# Designing a minibinder against an Actinomycetes ester cyclase

Target, an ester cyclase from Actinomycetes (possibly a single domain): MKDLSWAKAYIETFASGSSGVLAHWADRDDIVHEDPVLGQRSTKRSDVAATFDIYANSDRTNGVGIHTFRADEFFGDERCGVTHWTWVAEDCAEFLGMPTNGKTLTTTGVSVDIFDEQGLIVRELAYWDAVGIAEQLGLPLKKPAQSW

Starting minibinder: DDFEALIEIVDDFYRKLFSGDGDNEELILKYKPIILLVKVLGRLLAAKIPLDNIDKIIKAFEYFAKNREAFEEFKEFLKKNSPEEIVEYLKSVS

Here is the predicted structure of the unmutated complex.
């Protein structure tokens, strides 16, 4: 059954690294993971796994940070689900090339997941509030000359 | 009317928001309306509500992206209303 409990279980695998995450993904050559905010699109299982590796970090001293996700809401069924999540990052040296100066960062986002007949993810799309993070870092909130 | 169409709808909205030039203050809300749109569409589809009025729903969120007061008012409306009432509200924003 796809519900909030599923979303929480999936998100909990992020701390386990790629093997835990990929247990929820279909073993197919036409999978897609996309994060337009970061300009990322992965279509191979190994590349999808690599996008989650940062979230498995437990070392507070290497500048990578401790990244925690919490599933807040879920809407969907066995074919498609929308998860609203909260993200917190502690002890990052930088975010998107900008120094954090020790600030704990937080934002919210959504993920849309498409499932196969076995309930495994074939496609995931994420959107999240990068402007909210820029505000936390004290960056100018003016639109750049070109979009991302 | 499957959740499978959701990704295309959201992607089109994202491209429209990020393709135009506007006042930087108007663009501060850019990601917040798309996050809420995805949540609302997910909620409507989970309730099996037809997306017959998707064009009006998108226009409402384009308006929310440019009007913080309207956006915050809609967020408060969401807390207390059914999926059917949400559709009617969004149809009336334009």
């Amino acid at each position: 059954m796809k519900d909030l409990s599923w979303a929480k279980a999936y998100i909990e695998t992020f701390a386990s690294g790629s093997s835990g995450v990929l247990a929820h993904w279909a073993d197919r050559d036409d999978i897609v993971h996309e994060d337009p905010v970061l300009g990322q699109r992965s279509t191979k299982r190994s590349d999808v796994a690599a996008t989650f590796d940062i979230y498995a970090n437990s070392d507070r001293t290497n500048g990578v940070g401790i990244h925690t996700f919490r599933a807040d809401e879920f809407f969907g069924d066995e074919r498609c689900g929308v998860t609203h999540w909260t993200w917190v990052a502690e002890d990052c040296a930088e975010f998107l090339g900008m120094p954090t100066n020790g600030k704990t960062l937080t934002t919210t986002g959504v993920s849309v997941d498409i499932f196969d007949e076995q309930g495994l993810i074939v496609r995931e799309l994420a959107y999240w509030d990068a402007v909210g993070i820029a505000e936390q870092l004290g960056l100018p909130l003016k639109k750049p000359a070109q979009s991302w | 009317d499957d959740f499978e169409a959701l990704i295309e709808i959201v992607d089109d909205f994202y491209r429209k928001l990020f393709s135009g030039d506007g006042d930087n203050e108007e663009l501060i809300l850019k990601y917040k309306p798309i996050i809420l749109l995805v949540k609302v569409l997910g909620r409507l589809l989970a309730a099996k509500i037809p997306l017959d009025n998707i064009d009006k729903i998108i226009k409402a969120f384009e308006y929310f992206a440019k009007n913080r007061e309207a956006f915050e008012e809609f967020k408060e409306f969401l807390k207390k209303n059914s999926p059917e009432e949400i559709v009617e509200y969004l149809k009336s924003v334009s």

All structures and binding outcomes here are computed predictions, with no affinity measurements behind them.

## 1. Y31->T

Q: What happens with Y31->T, in the binder's second helix?

A: Predicted binding is about unchanged. Y31 lies against target V37, V131 and W148, whereas threonine only grazes D129 and V131. The lost contacts do not explain the tie, which suggests that the ring is dispensable here. The starting design remains the incumbent.

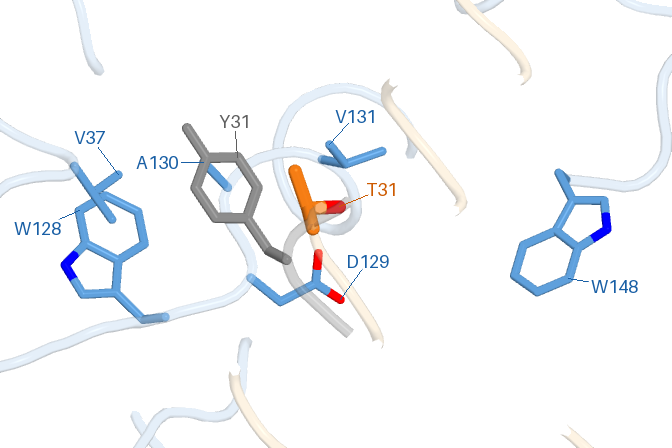
Y31->T near target V37, D129, V131 and W148, with the old side chain gray, the new one orange and target residues blue. Dashes in these pictures mark polar contacts in a single prediction; the text follows the consensus of the predictions, so the two can differ.

## 2. N24->W

Q: How does N24->W, in the loop before the second helix, fare?

A: The swap is expected to hurt. Asparagine rests on target K143, while tryptophan settles on L141 instead. Binder K39 gains a hydrogen bond to target H84, but this exposed loop may suit a small polar residue better. The incumbent stays.

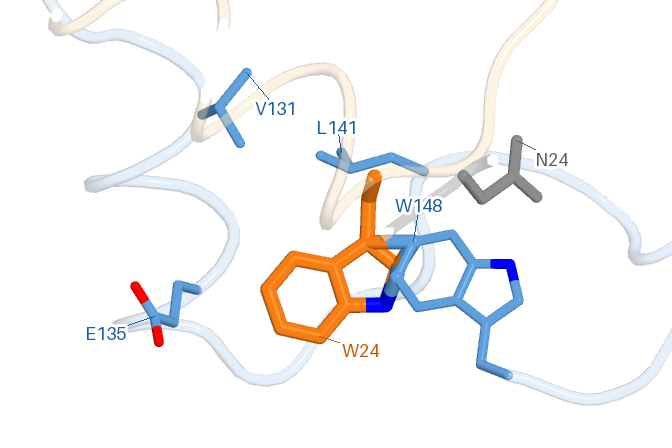
N24->W with target V131, E135, L141 and W148, the old binder laid onto the new pose.

## 3. I34->Y

Q: What does I34->Y do in the second helix?

A: This mutant is predicted to bind far worse. I34 packs against target Y127, and with tyrosine the binder cannot be placed reliably. The larger ring probably does not fit beside Y127. The swap is dropped.

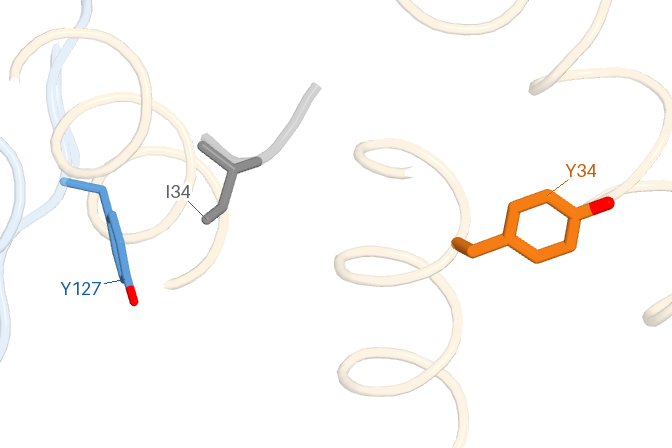
I34->Y beside target Y127, the mutant laid onto the earlier design's pose.

## 4. Y14->H

Q: How does Y14->H, in the first helix, compare?

A: It is predicted to boost binding. Tyrosine touches target P36 and Y127 and hydrogen-bonds to the P36 backbone. Histidine gives up P36 but both packs against Y127 and hydrogen-bonds to it. The smaller polar ring seems a better partner for that tyrosine. This mutant becomes the incumbent.

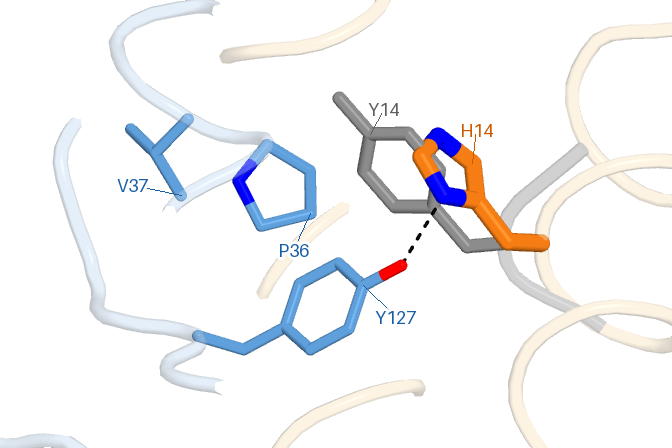
Y14->H with target P36, V37 and Y127.

## 5. Y31->E and K48->E

Q: What follows from pairing Y31->E with K48->E, in the loop after the second helix?

A: Together they are predicted to diminish binding. Y31 now sits on target V37 and Y127. Glutamate instead hydrogen-bonds to the backbone of A130 and V131, close to the like-charged D129. At position 48, the salt bridge to target D77 disappears, and binder D11 also ends up near target E34. Added negative charge plausibly suits these acidic surroundings poorly, though neither swap can be blamed alone. Both are dropped.

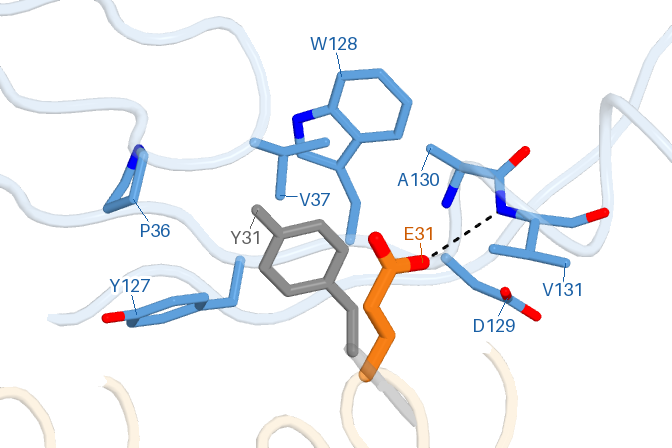
Y31->E among target V37, Y127, D129, A130 and V131.

## 6. K32->L

Q: What about K32->L, in the second helix?

A: Predicted binding falls sharply. K32 lies against target D129 and forms a salt bridge with it, while the leucine mutant has no dependable binding geometry. Leucine cannot pair with a carboxylate, which likely explains the loss. K32 stays.

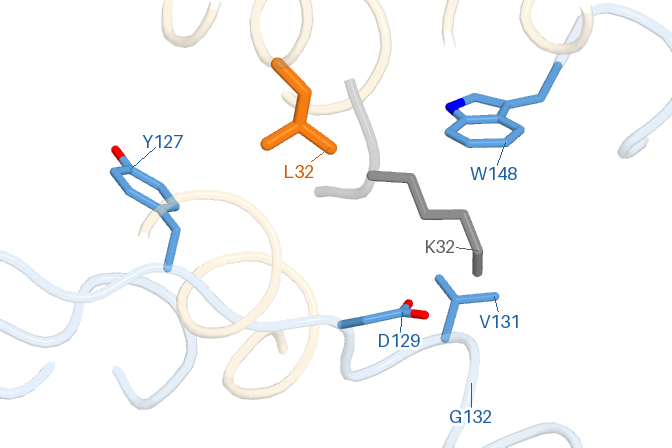
K32->L near target Y127, D129 and V131, the mutant laid onto the earlier design's pose.

## 7. V38->L

Q: How does the second helix take V38->L?

A: The swap is expected to hurt badly. Valine nestles against target V82 and V110. Leucine keeps V110, loses V82 and reaches V112 and Y127. Contacts shift elsewhere too, with binder E25 meeting target L141, so the extra bulk may nudge the helix out of its seat. The incumbent holds.

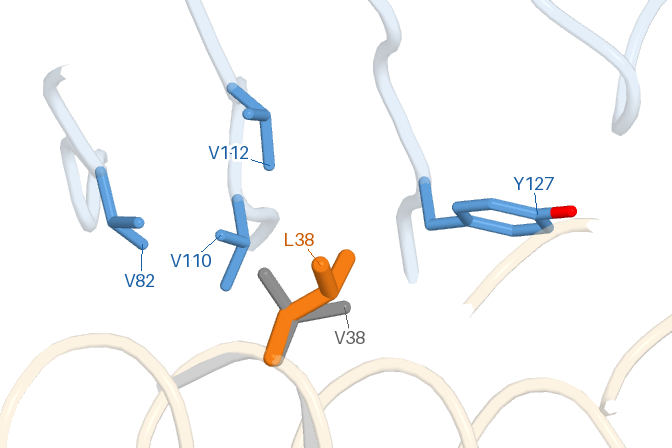
V38->L with target V82, V110, V112 and Y127.

## 8. F71->M

Q: What comes of F71->M, in the fourth helix?

A: The mutant is predicted to bind better. Neither residue makes lasting contact with the target. Elsewhere, binder H14 gains target P36, K32 shifts its packing from D129 to V131, and K39 loses a salt bridge to E73. These changes do not clearly explain the gain, which may arise indirectly through the binder's own packing. M71 is carried forward.

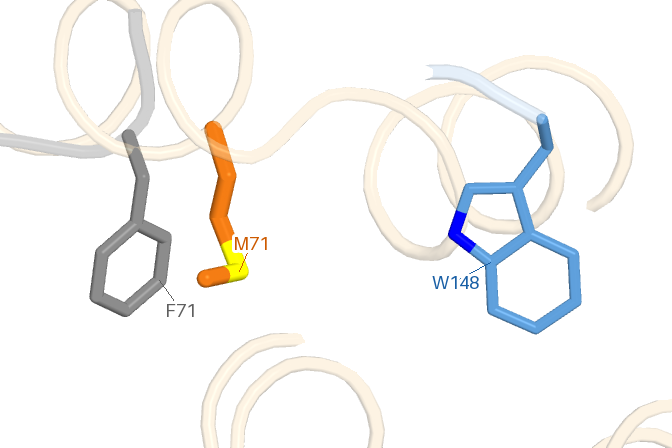
F71->M with target W148.

## 9. K39->R

Q: What is the effect of K39->R, in the second helix?

A: It is expected to make little difference. Both side chains lie on target H84 and V110, and arginine adds a salt bridge to E73 and a hydrogen bond to H84. The cost of removing water from these polar groups may cancel their benefit. The incumbent keeps K39.

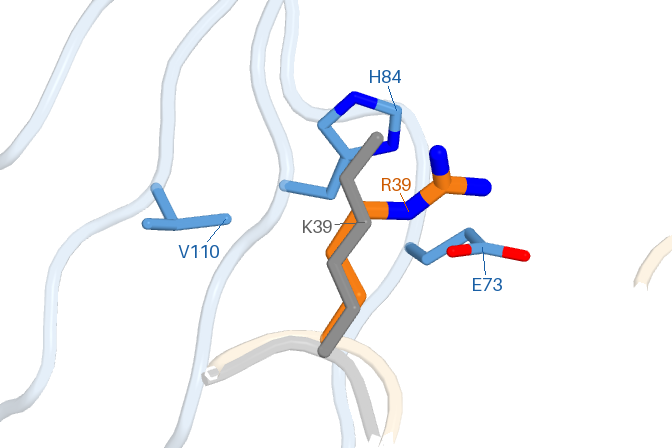
K39->R with target E73, H84 and V110.

## 10. R43->W

Q: How does R43->W, further along that helix, turn out?

A: Binding is predicted to diminish. Tryptophan contacts target F75, as arginine does, but binder K39 leaves target H84 and V110 for F75 and E73. The bulky ring may disturb its neighbor's packing. The swap is not kept.

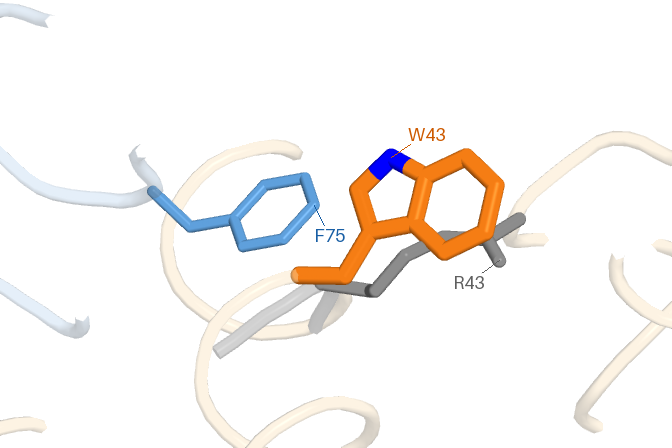
R43->W beside target F75.

## 11. L29->V and A46->R

Q: What do L29->V and A46->R, near opposite ends of the second helix, do together?

A: The double mutant is predicted to bind much worse. In the incumbent, L29 touches target V131 and A46 touches F75. After the swaps, no reliable complex emerges. Valine may be too short or arginine too large, but their effects cannot be separated. Neither is kept.

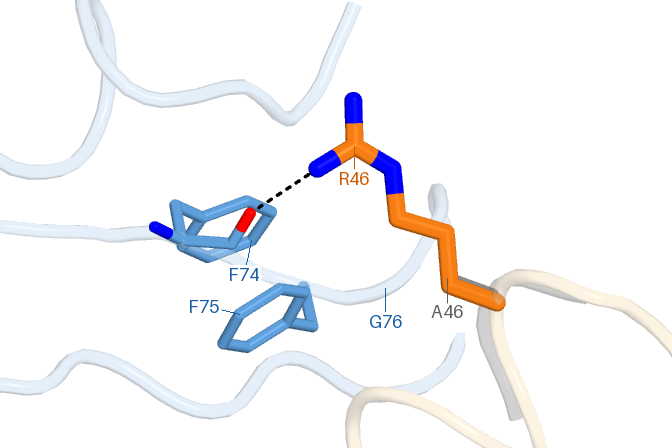
A46->R with target F74, F75 and G76.

## 12. Y31->G

Q: What happens with Y31->G, in the second helix?

A: A large drop in binding is predicted. Glycine loses the tyrosine's contacts with target V37 and Y127, and binder H14 loses its hydrogen bond to Y127. Since threonine is tolerated in the starting design, the problem may be having no side chain at all, together with glycine's tendency to loosen helices. Y31 stays.

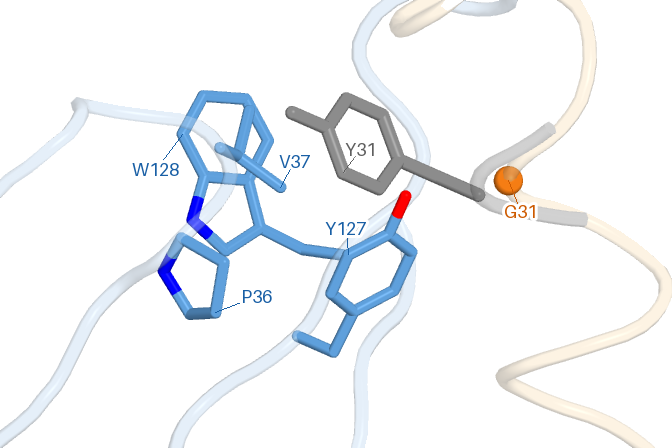
Y31->G with target P36, V37, Y127 and W128.

## 13. L27->Y

Q: How does L27->Y, early in the second helix, perform?

A: It is expected to help. Leucine has no consistent target contact. Tyrosine lies along target K142, K143 and P144, and its backbone hydrogen-bonds to that of L141. Proline and the hydrocarbon stems of lysines suit an aromatic ring, which probably outweighs binder H14 losing target P36. This is the new incumbent.

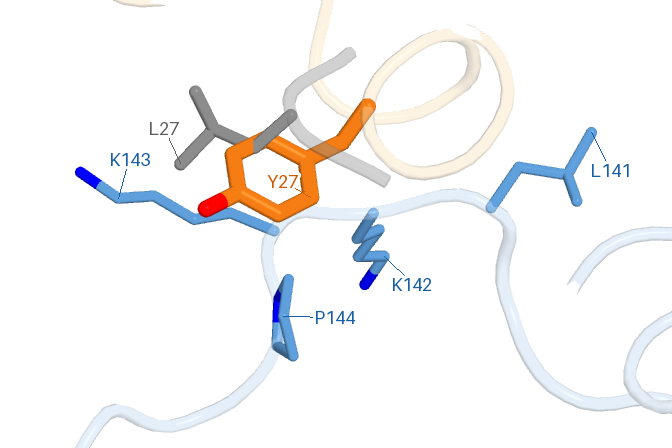
L27->Y with target L141, K142, K143 and P144.

## 14. F3->Y and I28->W

Q: What results from F3->Y in the first helix plus I28->W in the second?

A: The pair is predicted to boost binding. Y3 rests on target R79 and C80, just as F3 does. I28 touches target A130, V131 and L141. Tryptophan gives up V131, adds V37, L139 and P144, and hydrogen-bonds to the P140 backbone, while its own backbone bonds to that of L141. The broad ring appears to fill a hydrophobic hollow, but neither swap is tested alone. Both join the incumbent.

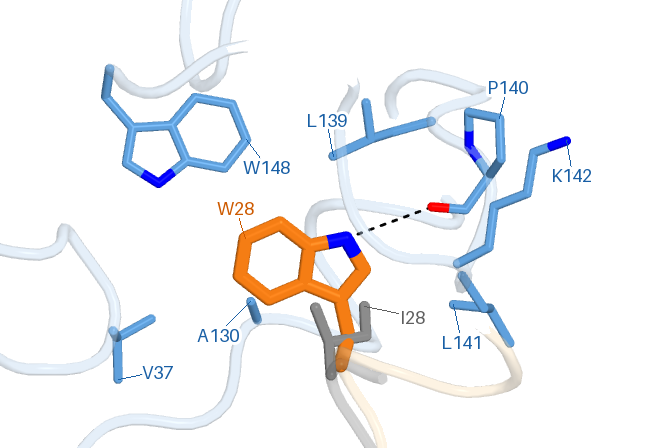
I28->W among target V37, A130, L139, P140 and L141.

## 15. E4->D

Q: What does E4->D change in the first helix?

A: The mutant is predicted to bind about equally well. Glutamate has no persistent partner on the target, while aspartate forms a salt bridge with R79. Such a pair may be worth little if exposed to water. The incumbent keeps E4.

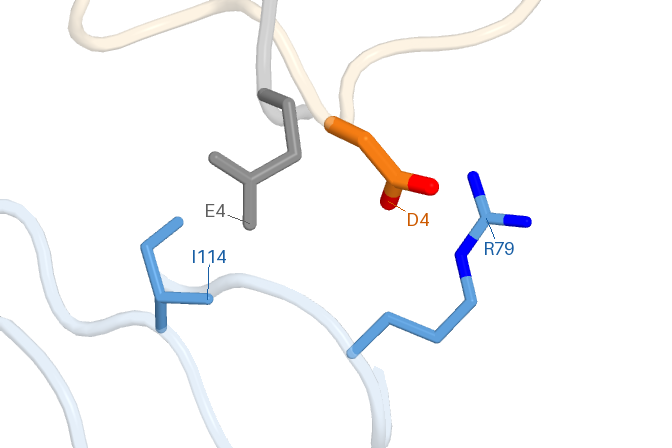
E4->D with target R79 and I114.

## 16. V10->A

Q: How does V10->A, in the first helix, fare?

A: This swap is expected to hurt. Valine packs against target Y127, whereas alanine only brushes L125 and Y127, probably leaving a gap. Binder L45 also loses contact with target G76. V10 stays.

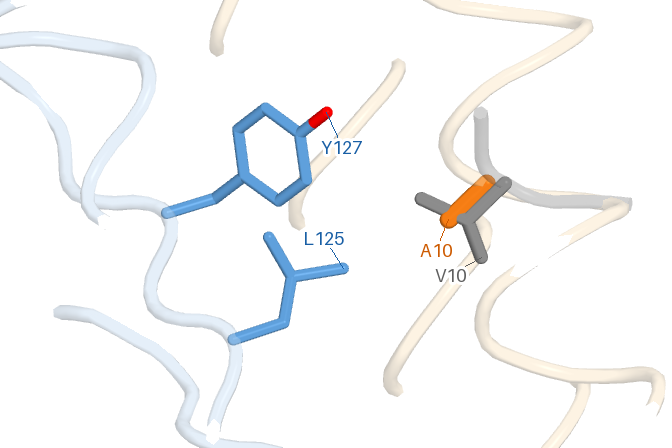
V10->A with target L125 and Y127.

## The resulting design

The best design is mutant 14, carrying F3->Y, Y14->H, L27->Y, I28->W and F71->M. It is predicted to bind far better than the starting design, and its interface is modelled with confidence.

Final sequence: DDYEALIEIVDDFHRKLFSGDGDNEEYWLKYKPIILLVKVLGRLLAAKIPLDNIDKIIKAFEYFAKNREAMEEFKEFLKKNSPEEIVEYLKSVS

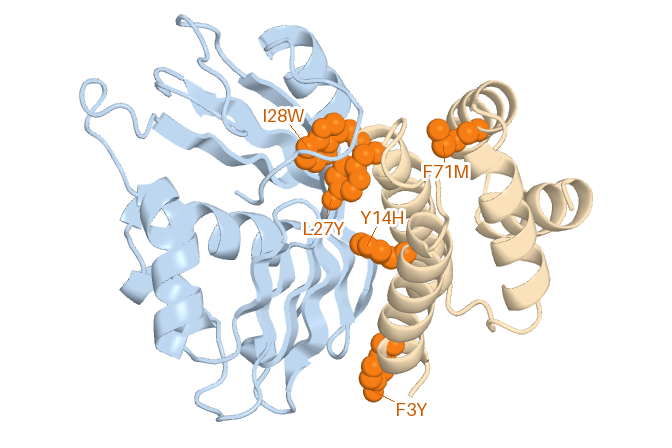
The final complex, with the target pale blue, the binder pale orange and side chains that differ from the start as orange spheres.

## What the target wants

The predictions favor closely fitted side chains around target Y127, with valine at binder position 10, histidine at 14 and isoleucine at 34. Position 31 holds tyrosine, although threonine is tolerated in the starting design. Binder V38 suits target V82 and V110, and L6, I7 and I35 extend the hydrophobic contact without having been varied.

Large aromatics are favored along the target's L139 to P144 loop, with tyrosine at binder position 27 and tryptophan at 28, the latter tested only alongside F3->Y. Away from the interface, methionine is preferred to phenylalanine at 71.

Positive charge is favored at binder position 32, facing target D129, and possibly at 48, facing D77. Either lysine or arginine serves at 39, and the added salt bridges from positions 4 and 39 bring no clear predicted gain.

The predictions argue against extra bulk at binder positions 24, 34, 38 and 43, against alanine at 10 or glycine at 31, and against leucine at 32. They also disfavor Y31->E combined with K48->E, and L29->V combined with A46->R.